Client: How does a nanobody grip a site where a strand's exposed backbone lies beside greasy side chains and a mix of charges? The target is a DUF1902 domain-containing protein from Streptomyces.

Target: MATTTYWTWIVECDEPGTGRRIASEGEVLAPLDATEQEIRQRLFPDLTAELQRRYGAGFQVEDLAPSCRFDRK

Starting nanobody: DVQLVESGGGLVQPGGSLRLSCAASESGFDFADVAWYRQGPGEQRELVAVIFSSTFKIYADSVKGRFTISRDNAKNMVYLLMSNLRPEDTAVYYCNRDPDGPWGQGTQVTVSS

Modelled complex:
Amino acid sequence: MATTTYWTWIVECDEPGTGRRIASEGEVLAPLDATEQEIRQRLFPDLTAELQRRYGAGFQVEDLAPSCRFDRK
Amino acid sequence: DVQLVESGGGLVQPGGSLRLSCAASESGFDFADVAWYRQGPGEQRELVAVIFSSTFKIYADSVKGRFTISRDNAKNMVYLLMSNLRPEDTAVYYCNRDPDGPWGQGTQVTVSS
């Protein structure tokens, strides 16, 4: 049964343009039994879009040396 | 042009806590994105935290786990709760919503034993 729930996520990555590390966080809706890869696939496009709104275009979050942690809410 | 006003800074001992506030100068202000920055003596201004209109937040790695950015939409307020403060957190803290926009006077945070 594909029940969905909110997952909390933390993604550490390189801040575009500075090289400092930043930690992004939030919530994402995903299946209760989602894998890390499945959550990344749902999350990373949205995270890239939000980071690009602040930092400009020309990167994907995958290019920023991401380190991820996901926990069910 | 909505001006943001920082407040809540002060002198605190290491390990202490402070809550900074970011208020719009006009009522009815809508927060899309709000960021906190800080600038220490002789340093460049650096990002501390961002709260987006979505559920997304960003923290500098140096403050992750110690600082929490939040908003109260009913009051048009954004807060930075700072915990377990360290001397290296000493800086003038600024909030803004437009990284190209004008900066306020900031609020001084001093962490000293």

Consultant: It has to reconcile hydrogen bonding, packing and charge. Every structure and outcome here is computed, with no experimental check. Numbering runs sequentially along each chain, not by an antibody scheme, and mutations are always in the binder.

Client: In the binder's CDR2, Phe56 rests against target Trp9, Asp46, Leu47 and Glu50, and Ile58 against target Ile22 and Leu51. Weaker or stronger with F56I+I58L?

Consultant: Much stronger, in the prediction, so this becomes the running best. Ile56 keeps target Trp9 and Leu47, and Leu58 keeps Ile22. These aliphatic shapes may fit the greasy patch better despite touching less, though neither can be credited alone.

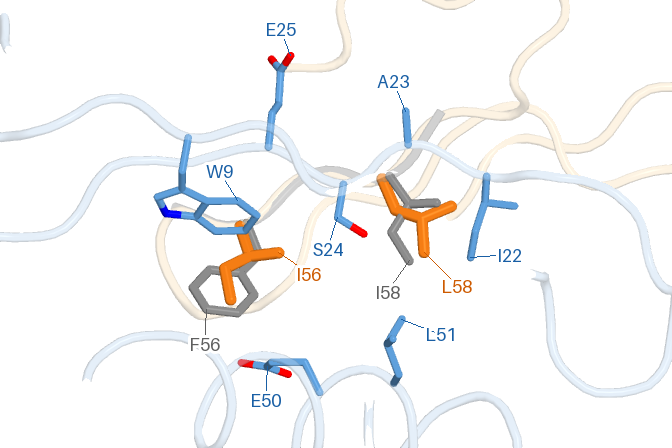
F56I+I58L near target Trp9, Ile22 and Leu51, with old side chains gray, new ones orange and target residues blue. In every panel, a dashed line is a polar contact in that particular model; the text counts only contacts that most of the models share.

Client: Val50 leans on target Arg54, and Ile56 on target Trp9 and Leu47. Does V50R+I56K hold on as well?

Consultant: No, its predicted hold is far weaker, and no reliable pose emerges. Long, charged side chains probably suit these packing positions poorly.

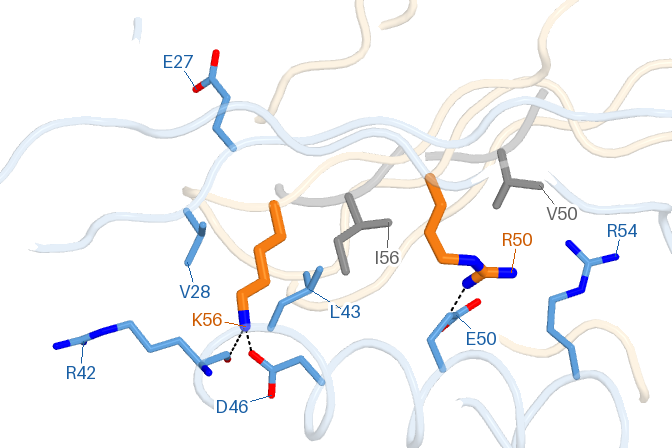
V50R+I56K near target Asp46, Glu50 and Arg54.

Client: Tyr59 pairs its backbone with target Ala23 and touches Glu25. V50E+Y59V changes it and the valine against target Arg54. Keep or toss?

Consultant: Toss; predicted binding worsens sharply. The binder's placement is uncertain. A glutamate near arginine looks attractive, but may not repay the packing lost at both positions.

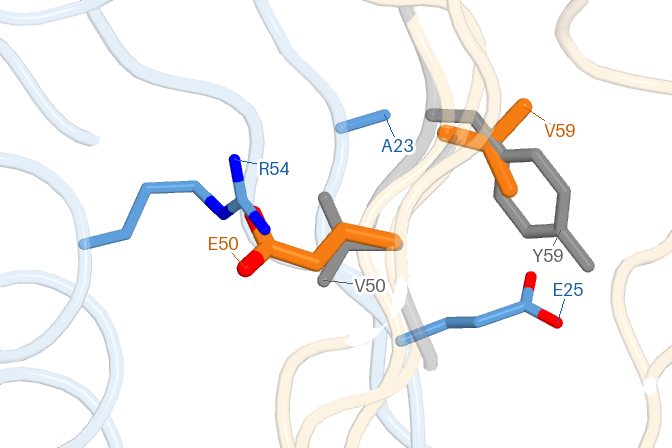
V50E+Y59V laid onto the earlier pose, beside target Ala23, Glu25 and Arg54.

Client: Lys57 shares a backbone hydrogen bond with target Glu25, and Leu58 touches target Ile22. Is K57R+L58I bad news?

Consultant: Yes, modelled binding suffers badly. Arg57 keeps the backbone bond and Ile58 reaches target Ile22 and Leu51, so the contacts don't explain the loss.

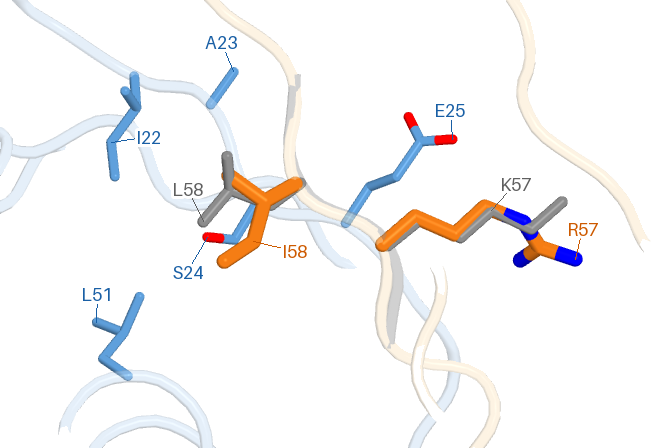
K57R+L58I near target Ile22, Glu25 and Leu51.

Client: In CDR1, Asp33 forms a salt bridge with target Arg53 but sits near the like-charged Glu50. Binder Ser53 grazes both. How would D33P+S53A change the interaction?

Consultant: It is predicted to weaken it greatly. Neither new residue makes a lasting contact. Proline may distort the loop, though the alanine could also contribute.

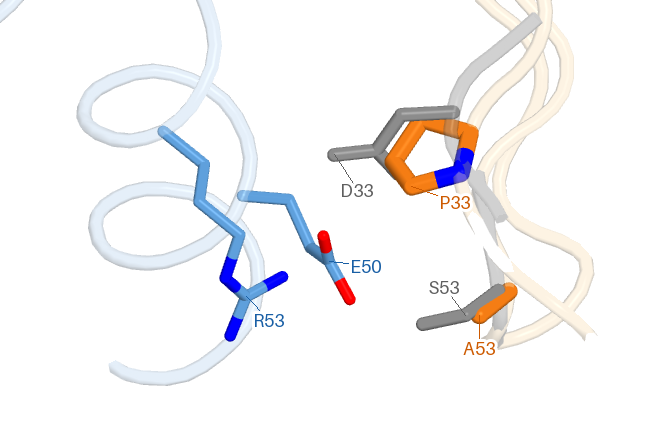
D33P+S53A near target Glu50 and Arg53.

Client: Phe52 lies against target Glu50, while Arg97 in CDR3 has no regular target partner. Weaker or stronger with F52W+R97K?

Consultant: Far weaker, as computed, with no dependable pose. The larger ring may crowd the target's helix, but its effect isn't isolated.

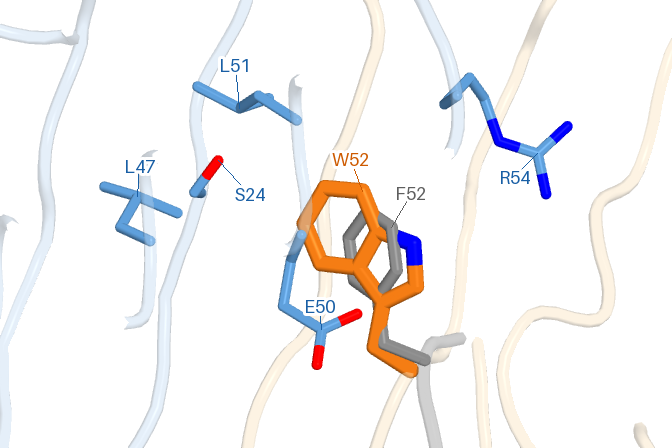
F52W near target Leu47, Glu50 and Arg54.

Client: Ser54 hydrogen-bonds to target Glu50, and Lys57 to the backbone of target Glu25. Does S54K+K57N hold on as well as the running best?

Consultant: No, it is expected to hold far less well. Its pose is unresolved. Lysine complements the glutamate's charge, but may be too long to replace serine's close hydrogen bond.

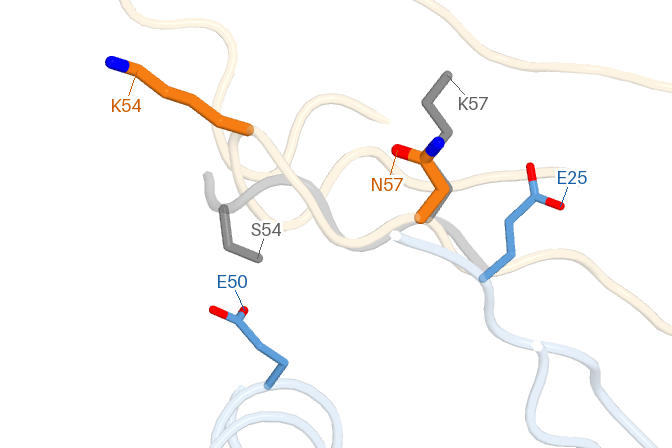
S54K+K57N near target Glu25 and Glu50.

Client: D33E+F52H alters the aspartate bridging to target Arg53 and the ring against target Glu50. Keep or toss?

Consultant: Toss; computed binding falls steeply, and no trustworthy pose remains. Histidine is smaller and more polar than phenylalanine and may pack less well, while glutamate retains a negative charge that could repel target Glu50.

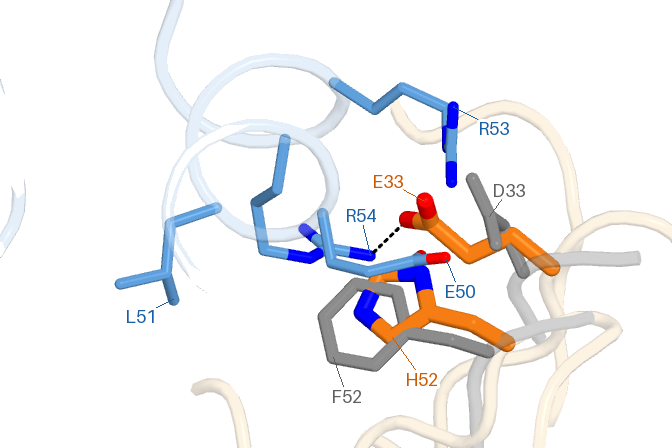
D33E+F52H near target Glu50, Arg53 and Arg54.

Client: Lys57 has its backbone bond to target Glu25, and Arg97 has no steady contact. Frankly, is K57Q+R97E bad news?

Consultant: Yes, predicted binding suffers greatly. Gln57 keeps the bond and Glu97 finds no target partner. With the contacts unchanged, one possibility is that a more negative binder suits this glutamate-rich site poorly.

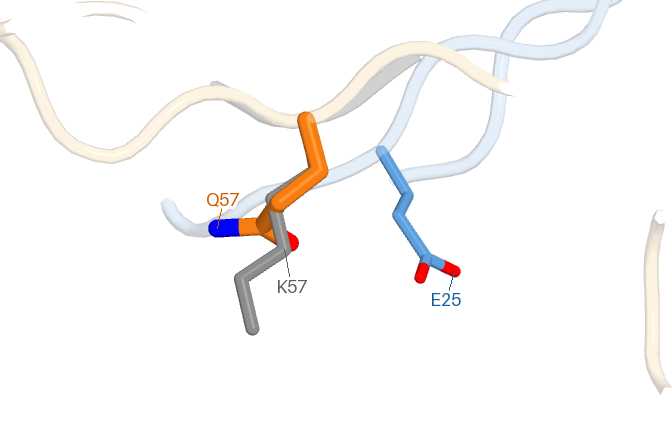
K57Q beside target Glu25.

Client: Phe52 touches target Glu50, and Leu58 target Ile22. What would F52R+L58I do to the interaction?

Consultant: Weaken it severely, by prediction. No pose is convincing enough to read contacts from. Arginine's charge may be a poor substitute for the phenyl ring's packing, and Ile58 may share the blame.

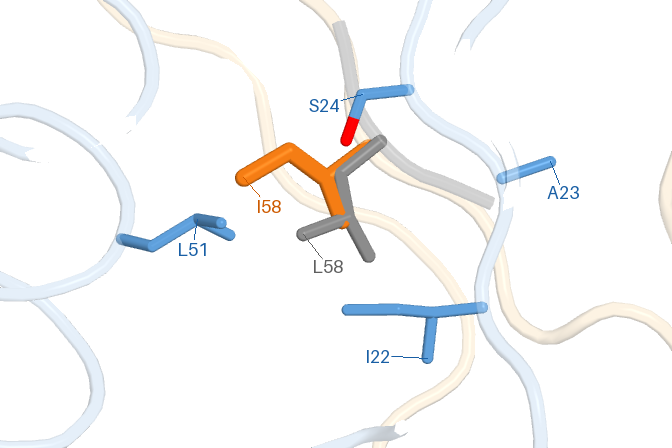
L58I near target Ile22, Ser24 and Leu51.

Client: Val50 meets target Arg54, Ser54 bonds to target Glu50, and Tyr59 lies along target Ala23 and Glu25. Weaker or stronger with V50R+S54K+Y59M?

Consultant: Much weaker in the prediction, and the pose is unclear. Arg50 could repel target Arg54, but variants with either charge at position 50 fare badly, so losing a compact nonpolar residue is the more consistent guess.

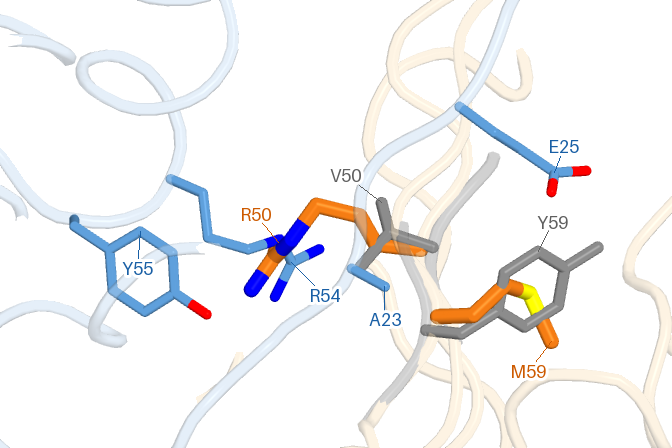
V50R+Y59M laid onto the earlier pose, beside target Ala23, Glu25 and Arg54.

Client: Val34 makes no lasting target contact, and Leu58 sits on target Ile22. Does V34I+L58I hold on as well?

Consultant: No, its modelled hold is weaker. Ile34 still has no partner, while Ile58 touches target Ile22, Ser24 and Leu51. Binder Lys64 moves its salt bridge from target Glu12 to Glu25 and picks up Ile10. Isoleucine branches nearer the backbone than leucine and may shift the fit, though Ile34 could also act from within the binder.

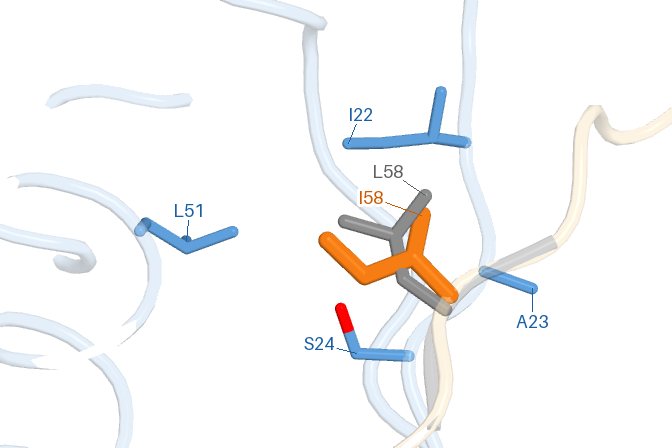
L58I beside target Ile22, Ala23, Ser24 and Leu51.

Client: K57F+L58E replaces the lysine paired with target Glu25 and the leucine on target Ile22. Keep or toss?

Consultant: Toss; expected binding is far worse, without a settled pose. A carboxylate against that greasy patch would probably lose its water and gain little in return.

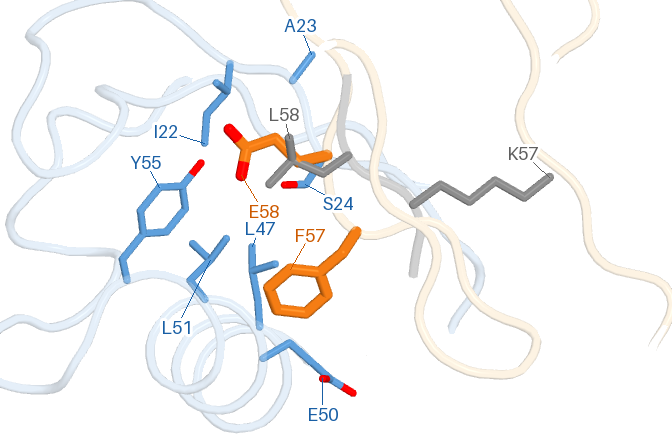
K57F+L58E laid onto the earlier pose, near target Ile22, Leu51 and Tyr55.

Client: Thr55 only brushes target Glu25, Gly26 and Glu27, and Lys57 bonds to the Glu25 backbone. Is T55G+K57R bad news?

Consultant: No, good news: predicted binding rises, and both mutations join F56I+I58L in the running best. Gly55 skims target Glu25. Arg57 keeps the backbone bond, lies against Glu25 and forms salt bridges with Glu25 and Glu27. Binder Asp61 also no longer sits close to the like-charged target Glu12. Arginine makes no such bridges in K57R+L58I, so it may need glycine's flexibility, the retained Leu58, or both.

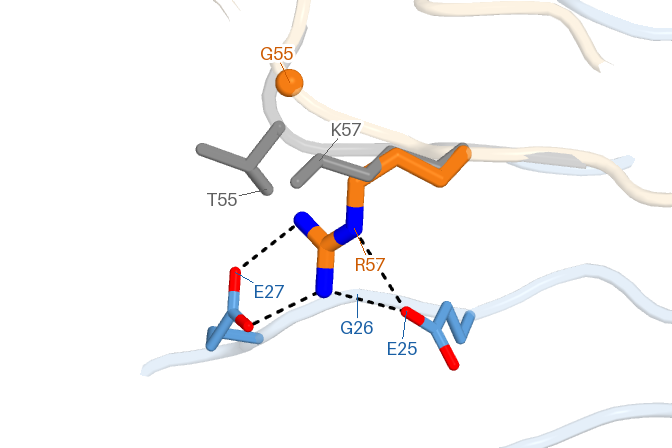
T55G+K57R near target Glu25, Gly26 and Glu27.

Client: Asp33 still bridges to target Arg53 near Glu50, while binder Phe31 and Asp100 lack steady contacts. How would F31L+D33S+D100G change the interaction?

Consultant: It is predicted to strengthen it, and all three enter the running best. None of the new residues holds a target contact, but binder Asp98 gains a salt bridge to target Arg54, and Ile56 reaches target Asp46. Relieving repulsion near Glu50 and letting CDR3 resettle may both help; the contributions can't be separated.

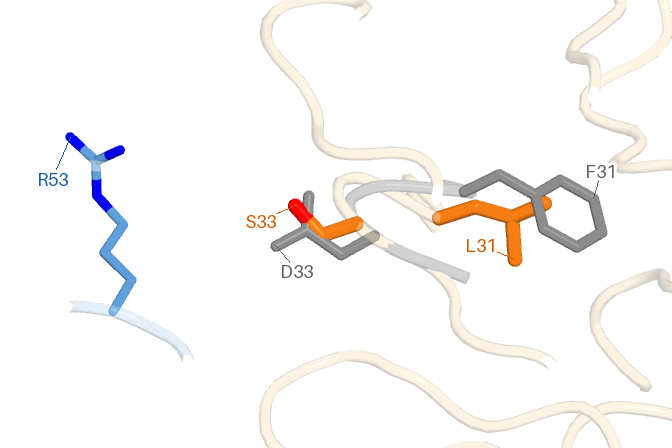
F31L+D33S near target Arg53.

Client: Ser53 grazes target Glu50, and Ile56 nestles against target Trp9, Asp46 and Leu47. Weaker or stronger with S53Y+I56Y?

Consultant: Far weaker, as modelled. Tyr53 still only grazes Glu50, Tyr56 adds target Leu43 to the existing partners, and binder Glu46 gains a salt bridge with target Arg20. Those contacts don't explain the drop, though a poor aromatic fit at position 56 would agree with the gain from F56I+I58L.

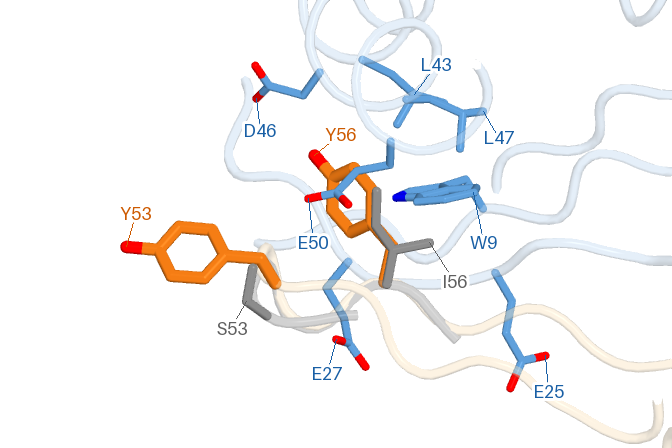
S53Y+I56Y near target Trp9, Leu43, Leu47 and Glu50.

Client: Which design is best overall?

Consultant: The one carrying F31L+D33S+T55G+F56I+K57R+I58L+D100G. It is predicted to bind far better than the start, with a confidently modelled interface.

Final design: DVQLVESGGGLVQPGGSLRLSCAASESGFDLASVAWYRQGPGEQRELVAVIFSSGIRLYADSVKGRFTISRDNAKNMVYLLMSNLRPEDTAVYYCNRDPGGPWGQGTQVTVSS

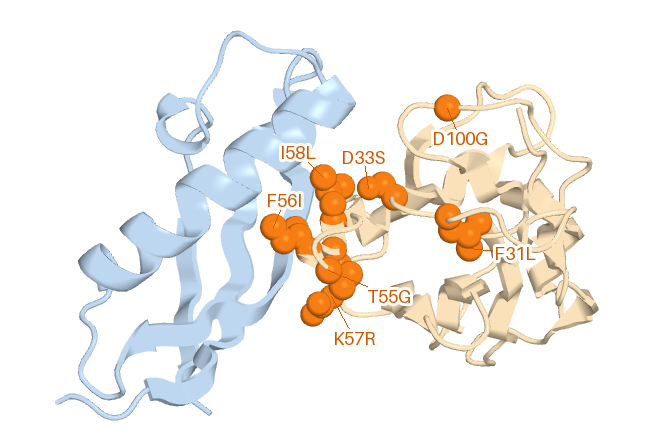
The final complex, with the target pale blue, the binder pale orange and side chains that differ from the start as orange spheres.

Client: So what does this target want from a binder?

Consultant: The predictions favor a CDR2 that pairs with the target's strand, through backbone bonds from binder positions 57 and 59 to target Glu25 and Ala23. Along it they favor aliphatic Ile56 and Leu58 against target Trp9, Leu47 and Ile22, and Arg57, with Gly55 nearby, reaching target Glu25 and Glu27. Binder Tyr59 lies on Glu25, and binder Lys64 bridges to target Glu12.

On the helix, the favored design keeps Phe52 and a small, hydrogen-bonding Ser54 at target Glu50, and surrounds target Arg54 with binder Tyr37, Leu47, Val50 and Asp98.

The predictions disfavor variants with charges at binder positions 50, 52, 56 or 58, lysine at 54, aromatic rings at 56 or isoleucine at 58. Because the mutations come in groups, each preference is an inference, and extra contacts alone are no promise of better predicted binding.